Mutating a minibinder against a Lokiarchaeota Roadblock/LAMTOR2 protein

The target was a Roadblock/LAMTOR2 domain-containing protein from a Candidatus Lokiarchaeota archaeon.

Target sequence: MSTARLTEILKQLIGNGFKAGIFALKDGLPIASQNNKNVNDKMVAAMAAMLADTAERAKADLDLSNMESIKIVYEDACILCRNINVAEGGNSYLLAVLVDKPDSDEVEKYHAQLMDWAVDNGRPILQKLSAL

Starting binder sequence: GEAELQEKKRLIKKLMAQMFGKIVSDKATVFEDEDSNFNVIYKDKKGNHMIAKVLADLDEPADKTRIGIYVRKMTPEEIAAS

Backbone model:
């Protein structure tokens, strides 16, 4: 199983309104990333590094290693992050996306549903990668 | 209990100070507002005075914890009072 299936999941997110997406290890090392033409790879890598540092500190200080999600809302954009656990004692992974700030609760719910879909479809692939 | 809640609040305050201080410089400050929500005051790379309000589901089990961070520029009134 290659990372090509993770890349396809991210491409579908981009096609449904997300500007960028990344699957990463908990330390921020990218596994798969995609972005539209308005967001470059350096911005996606910076987003991954920031989210990895946040997750590591939450684990170390507050025993929040199993936190479900982080949402960072700016005036005009959102970063949505989900923690993906594939096995007890195994690697933890992150899904992070960049999206415009939703202009309604309906759009925000749609974004959450897309994130749920991406996590559910990505988890088995990440689980196989964790097993080597 | 109340002692457990206060310890959770102290740890969240510490985490936010570490997270935001490392990302944007040593100038980040964490405080608890009137509604018991943590806030982080910092300057961004362009020098803007920023405030991030942190909401957390303190009543949920750890595996269901969701964190929302809402970031905006501080108002002139807030800057003067800080």
């Amino acid at each position: 199983m290659s990372t090509a299936r993770l890349t396809e999941i991210l491409k579908q997110l981009i096609g449904n309104g997300f500007k960028a997406g990344i699957f990463a290890l908990k330390d921020g090392l990218p596994i798969a990333s995609q972005n539209n033409k308005n967001v470059n790879d350096k911005m996606v890598a910076a987003m991954a590094a920031m989210l990895a540092d946040t997750a590591e500190r939450a684990k170390a200080d507050l025993d929040l290693s199993n936190m479900e999600s982080i949402k960072i809302v700016y005036e005009d954009a959102c970063i949505l992050c989900r923690n993906i656990n594939v096995a007890e004692g195994g690697n933890s992974y992150l899904l992070a996306v960049l999206v415009d700030k939703p202009d309604s609760d309906e759009v925000e719910k749609y974004h959450a549903q897309l994130m749920d879909w991406a996590v559910d479809n990505g988890r088995p692939i990440l689980q196989k990668l964790s097993a080597l | 209990g109340e002692a457990e809640l206060q310890e959770k609040k102290r740890l969240i305050k510490k985490l936010m100070a570490q997270m935001f201080g490392k990302i944007v410089s040593d100038k980040a400050t964490v405080f608890e507002d009137e509604d018991s929500n943590f806030n982080v005051i910092y300057k961004d790379k362009k020098g803007n005075h920023m405030i991030a309000k942190v909401l957390a589901d303190l009543d949920e089990p750890a595996d269901k914890t969701r964190i929302g961070i809402y970031v905006r520029k501080m108002t002139p009134e807030e800057i003067a009072a800080s």

All structures and binding changes described here were computed, and none was measured.

1. Grafting Asp63Leu onto the starting design, the first parent sequence, was predicted to loosen its grip on the target greatly. Asp63, on the binder's fourth strand, had only grazed Asn66 and Glu68 in a target loop, yet the mutant had no reliable pose. Leucine may suit these polar neighbours poorly, but such light contacts do not explain so large a loss.

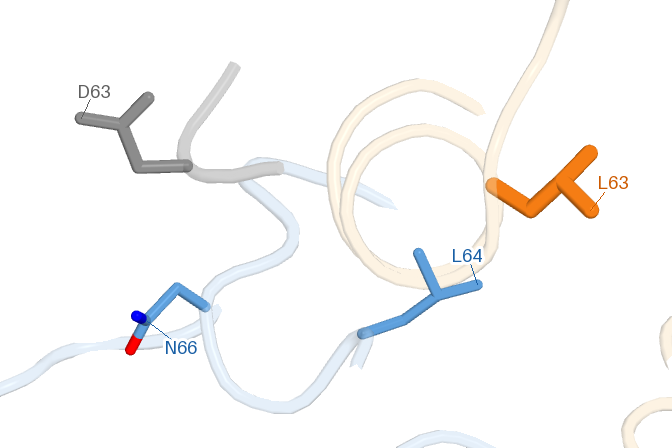
Asp63Leu laid onto the parent's pose near target Leu64 and Asn66, with the old side chain gray, the new one orange and target residues blue. These views use one predicted model apiece and draw its polar contacts as dashes; the text follows the consensus of the predictions, so the two can differ.

2. Predicted binding after Ile12Leu remained comparable, and the parent sequence was kept. Both side chains, projecting from the binder's first helix, just brushed target Leu62. Exchanging one hydrophobic isomer for another apparently mattered little at so loose a contact.

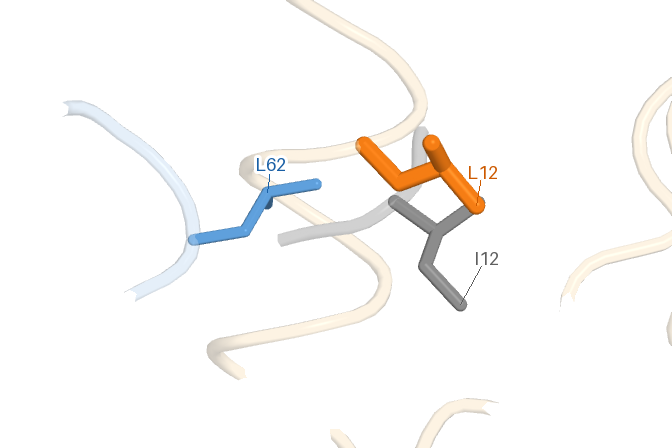
Ile12Leu beside target Leu62.

3. If tested, Lys14Ser would be expected to come out level with the parent sequence, so it was not carried forward. This helix position made only marginal contact with target Asp61, as lysine or as serine. The opposite charges had formed no salt bridge, so there was probably little to lose.

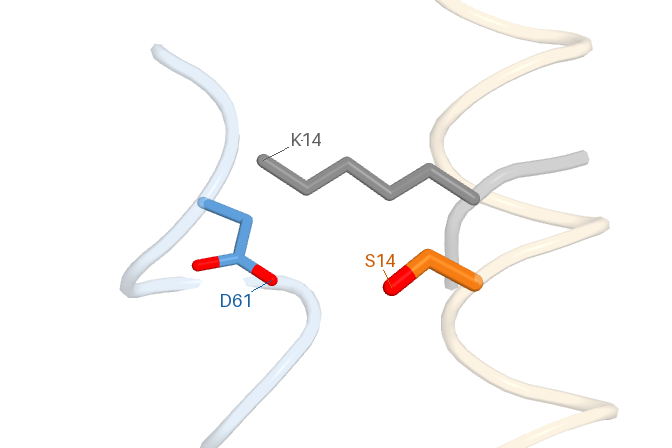
Lys14Ser beside target Asp61.

4. Introducing Ala62Lys left the modelled grip about the same, and the parent sequence stayed. In a binder loop, alanine had skimmed target Asp63, Asn66 and Met67, while lysine skimmed target Leu62, Asn66, Met67 and Glu68. The longer side chain settled against none of them.

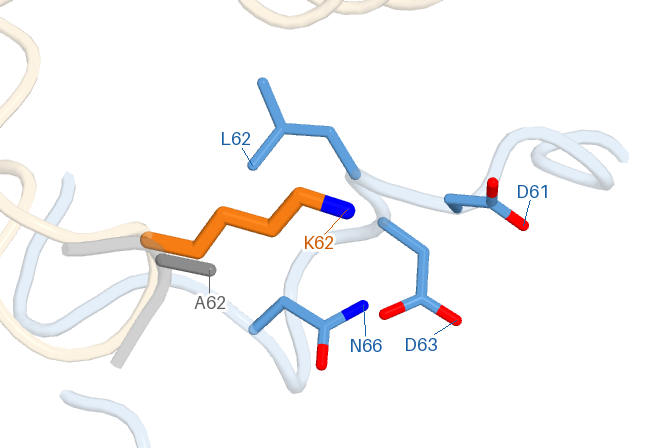
Ala62Lys with target Asp61, Leu62, Asp63 and Asn66.

5. With Ile67Asp, predicted binding deteriorated sharply. Ile67, in the fourth strand, had rested against target Met67 while its backbone hydrogen-bonded to Ser69 and Lys71, pairing it with a target strand. The mutant could not be placed with confidence, probably because a carboxylate is costly to bury against hydrophobic side chains.

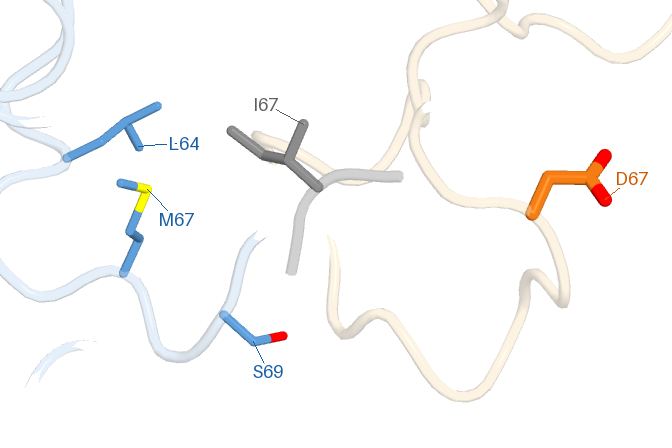
Ile67Asp laid onto the parent's pose, with target Leu64, Met67 and Ser69.

6. Ile69Ala would be expected to fall far behind the parent sequence. Ile69 had continued the strand pairing, bonding to the backbone of target Lys71 and Val73 and packing against target Ile72. Alanine can make the same backbone bonds, so the lack of a credible complex suggested that the pairing also needed side-chain packing.

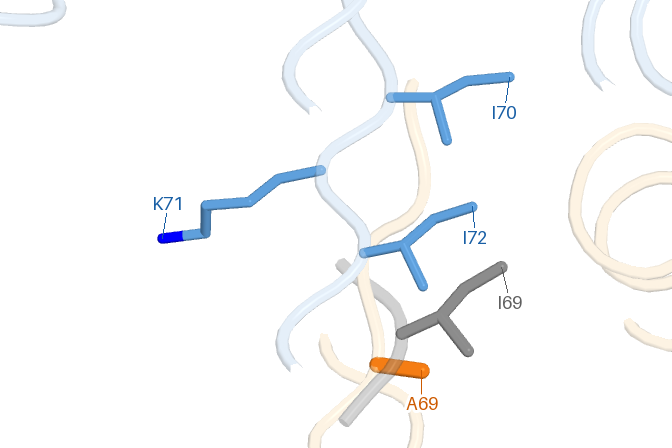
Ile69Ala laid onto the parent's pose, with target Ile70, Lys71 and Ile72.

7. Grafting Ile69Leu and Arg72Gln together onto the parent sequence weakened its computed grip severely, leaving no dependable pose. Leucine kept the bulk that had met target Ile72 but lacked the beta branch that favours strands. Arg72 had only grazed target Glu75, which makes position 69 the likelier cause, though the two were not separated.

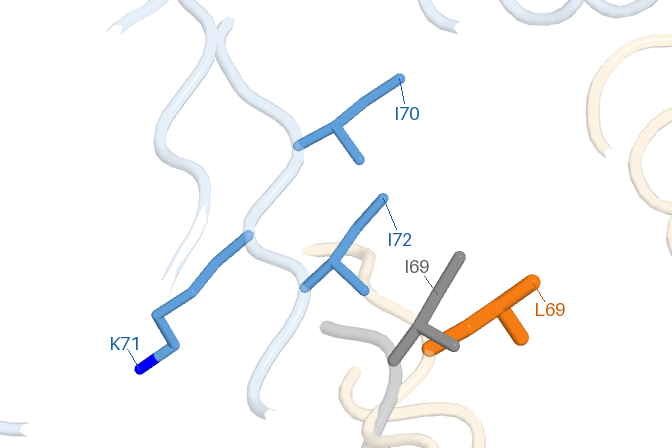
Ile69Leu laid onto the parent's pose, with target Ile70, Lys71 and Ile72.

8. Predicted binding after Leu11Phe and Ile69Glu was far poorer, and no clear arrangement emerged. The first mutation enlarged a helix side chain lying against target Leu62, and the second put a charge where isoleucine had met target Ile72. The glutamate seemed the stronger suspect, given the other losses at 69, but the phenylalanine was never tried alone.

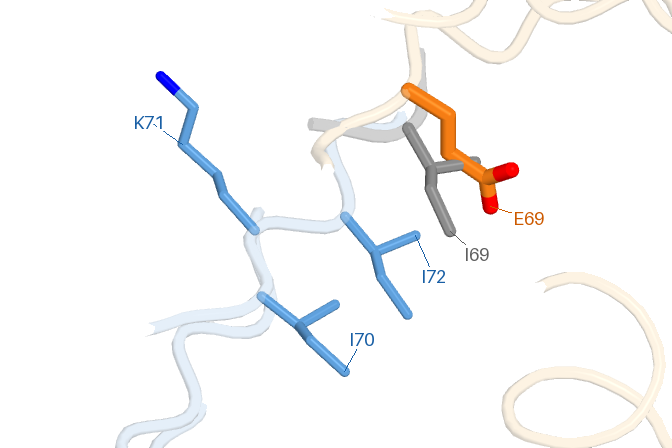
Ile69Glu laid onto the parent's pose, with target Ile70, Lys71 and Ile72.

9. If tested, Ile67Phe should come out far ahead of the parent sequence, according to the prediction. Phenylalanine kept the backbone bonds to target Ser69 and Lys71 and the contact with Met67, and also reached target Ala55 and Ile70. The binder's helix gained packing too, Ile12 against target Leu64 and Met16 against target Thr54 and Ile70. The ring seemed to fill a hydrophobic space between the target's helix and strand that isoleucine had left partly empty. This mutant became the parent sequence.

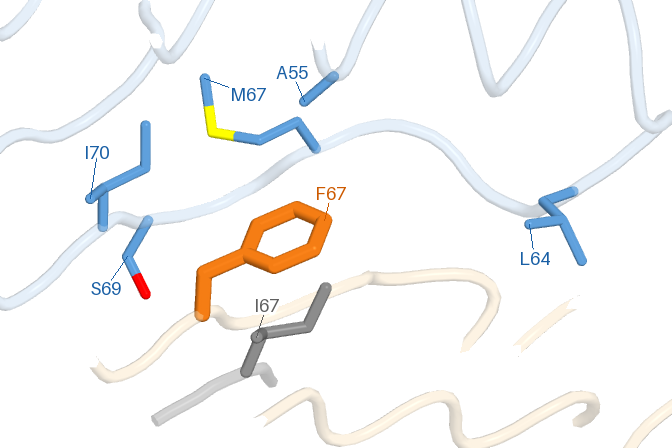
Ile67Phe with target Ala55, Leu64, Met67, Ser69 and Ile70.

10. Adding Leu5Phe and Val71Ala to the new parent sequence was predicted to loosen its hold greatly, and the pose became uncertain. Leu5 had made no consistent contact with the target, whereas Val71 had bonded to the backbone of target Val73 and leaned on Tyr74. Trimming the valine plausibly undermined this end of the strand pairing, although a contribution from Phe5 could not be excluded.

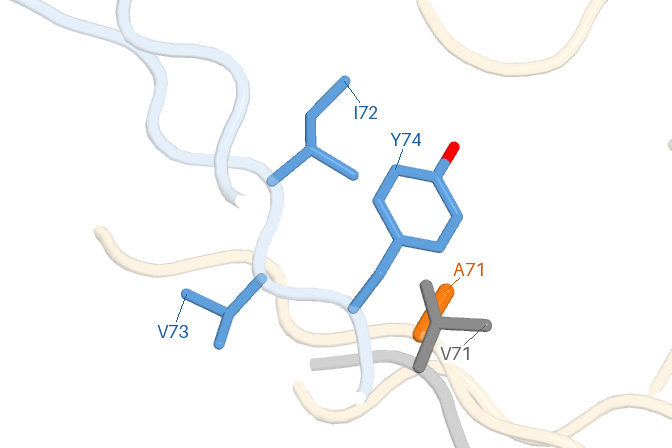
Val71Ala laid onto the parent's pose, with target Ile72, Val73 and Tyr74.

11. Modelled binding after Met16Gln deteriorated badly. From the binder's helix, Met16 had nestled among target Leu51, Thr54, Ala55 and Ile70, and without it there was no trustworthy pose. Glutamine is similar in length, so the likely trouble was its polar amide in a largely hydrophobic pocket.

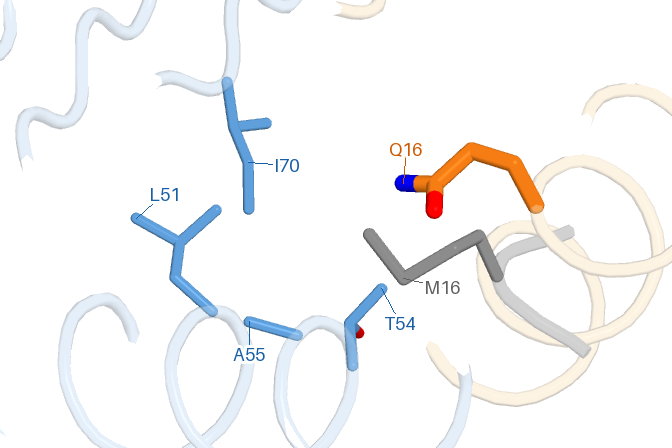
Met16Gln with target Leu51, Thr54, Ala55 and Ile70.

12. Gly68Thr would be expected to finish well behind the parent sequence. Threonine packed against target Lys71, which glycine had hardly reached, and binder Thr65 regained a contact with target Leu64. However, Ile12 and Met16 lost the packing that had arrived with Phe67. A side chain here may have shifted the binder enough to unseat its helix.

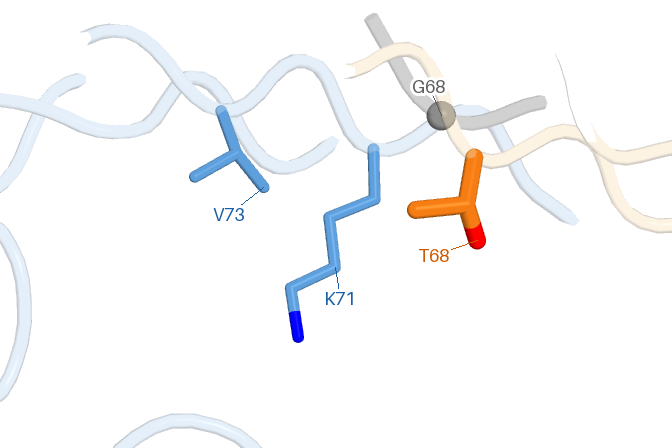
Gly68Thr with target Lys71 and Val73.

13. Grafting Leu11Gln and Met16Tyr onto the parent sequence loosened its predicted grip. Gln11 still lay against target Leu62, while Tyr16 kept target Leu51, Thr54 and Ile70 but exchanged Ala55 for Met67. Binder Phe20 and Ile69 picked up contacts with target Met47 and Ile70, respectively. Against this, binder Lys64 left target Glu68, and Thr65 lost its backbone bonds to target Asn66 and Glu68. The bulky ring may have levered that end of the strand away, but neither mutation was isolated.

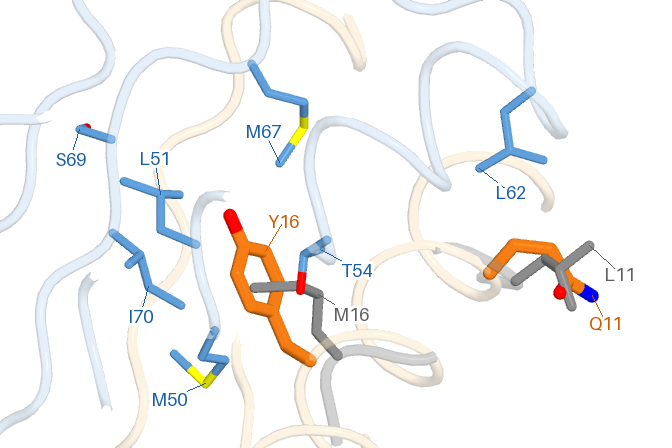
Met16Tyr and Leu11Gln with target Leu51, Thr54, Leu62, Met67 and Ile70.

14. Computed binding after Val71Arg was much poorer. The binder adopted a different pose, with arginine touching target Gly15 and hydrogen-bonding to its backbone, in place of valine's contacts with target Val73 and Tyr74. A long, charged side chain presumably could not stand in for a compact hydrophobic one in the paired strand.

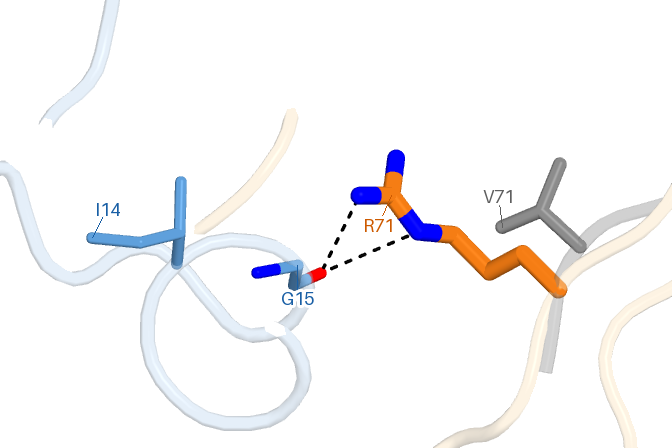
Val71Arg in superposed binders, with target Ile14 and Gly15.

15. If tested, Met16Gln with Met19Lys would be expected to trail the parent sequence by a wide margin. The two methionines had together covered target Met50, Leu51, Thr54, Ala55 and Ile70, and the mutant found no convincing placement. Gln16 alone had already done as much, so this said little about lysine at 19.

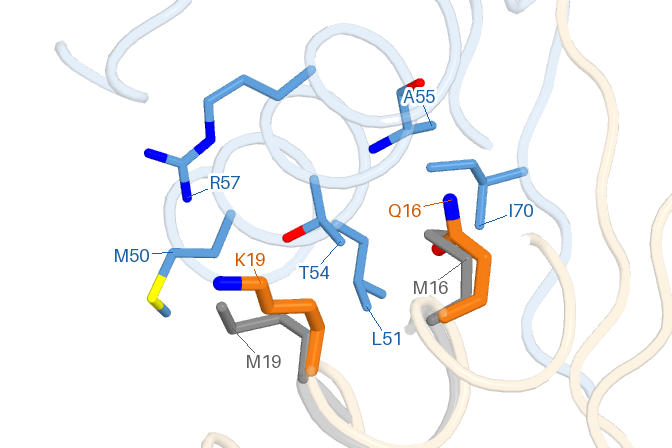
Met19Lys and Met16Gln laid onto the parent's pose, with target Met50, Leu51, Thr54, Ala55, Arg57 and Ile70.

16. Introducing Lys8Arg and Ile23Lys greatly weakened the predicted grip and left the pose unresolved. Lys8 had hydrogen-bonded to the backbone of target Leu62 and lain along Leu62 and Leu64. Farther along the binder's helix, Ile23 had sat on target Met47, Met50 and Leu51. A charge on that oily patch seemed more disruptive than one cation replacing another, but this remained an inference.

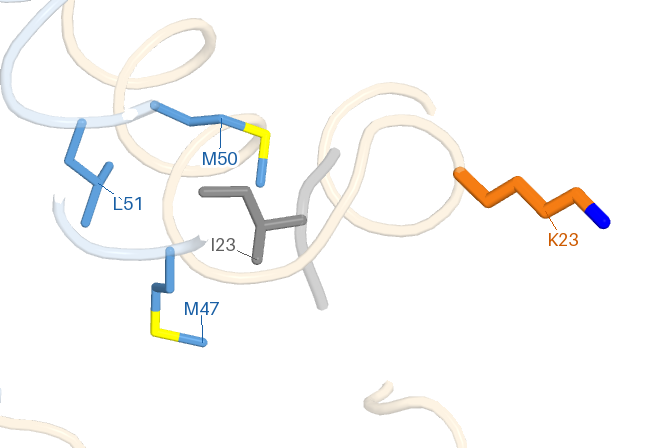
Ile23Lys laid onto the parent's pose, with target Met47, Met50 and Leu51.

17. Predicted binding after Phe20Tyr and Asp63Glu fell steeply, with no well-defined complex. Phe20 had packed against target Leu51 and Ile72, where an added hydroxyl might be crowded or lack a partner. Asp63 had by now come to rest on target Ser65, and glutamate may have been too long for that spot. Either could have been responsible.

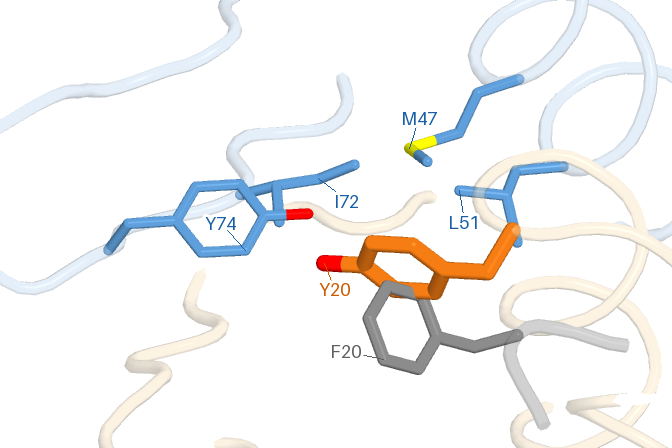
Phe20Tyr laid onto the parent's pose, with target Met47, Leu51, Ile72 and Tyr74.

18. Met19Ala with Phe20Leu would be expected to come out ahead of the parent sequence. Ala19 kept target Thr54 but gave up Met50 and Leu51, and Leu20 only brushed target Leu51, losing Ile72. Meanwhile, binder Asp63 gained a hydrogen bond to target Asn66, and binder Lys64 a salt bridge to target Glu68. A slimmer helix face may have let the strand seat better, though the credit could not be divided. Both mutations were kept.

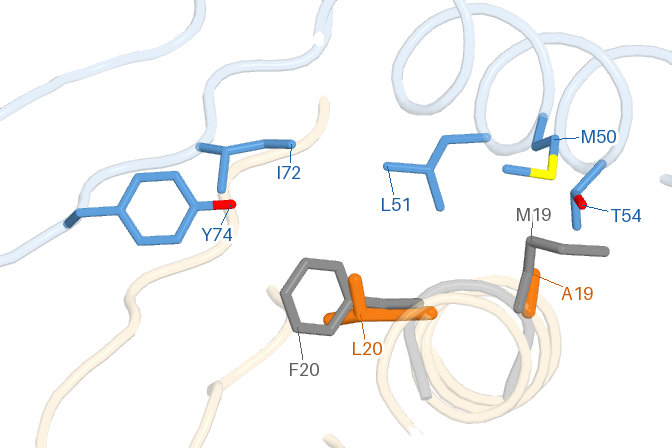
Met19Ala and Phe20Leu with target Met50, Leu51, Thr54, Ile72 and Tyr74.

The best design carried Ile67Phe, Met19Ala and Phe20Leu. Its interface was modelled with confidence, and it was predicted to bind far better than the starting design.

Final binder sequence: GEAELQEKKRLIKKLMAQALGKIVSDKATVFEDEDSNFNVIYKDKKGNHMIAKVLADLDEPADKTRFGIYVRKMTPEEIAAS

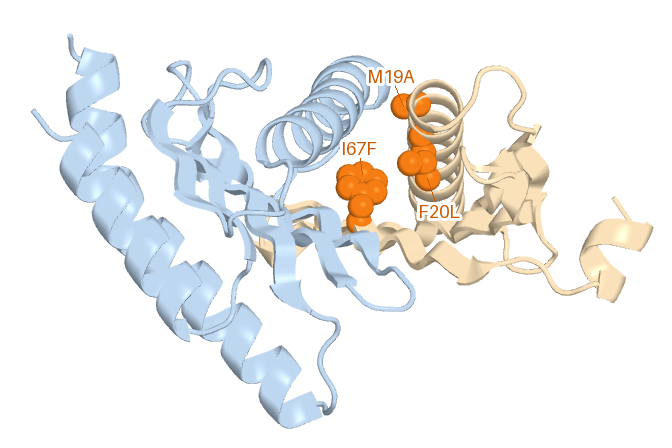
The final complex, with the target pale blue, the binder pale orange and the side chains that differ from the start as orange spheres.

The predictions favoured a binder that pairs a strand with target residues 66 to 73 and lays a helix over the adjoining hydrophobic surface. On the binder's strand, they favoured phenylalanine at 67, reaching target Ala55, Met67 and Ile70, with glycine at 68 and the beta-branched Ile69 and Val71 against target Ile72 and Tyr74. The start of that strand was polar, with Asp63 bonding to target Asn66, and Lys64 and Arg66 forming salt bridges to target Glu68.

On the binder's helix, the preferred design kept hydrophobic Met16 and Ile23 against the target helix around Leu51, and Lys8, Leu11 and Ile12 near target Leu62 and Leu64. Smaller side chains at 19 and 20 were favoured as a pair, while binder positions 14 and 62 tolerated the changes tried. The predictions argued against charged or polar groups at the hydrophobic anchors, trimming the strand's packing residues, replacing Asp63 and adding bulk at 68, where a new local contact came at the cost of packing elsewhere.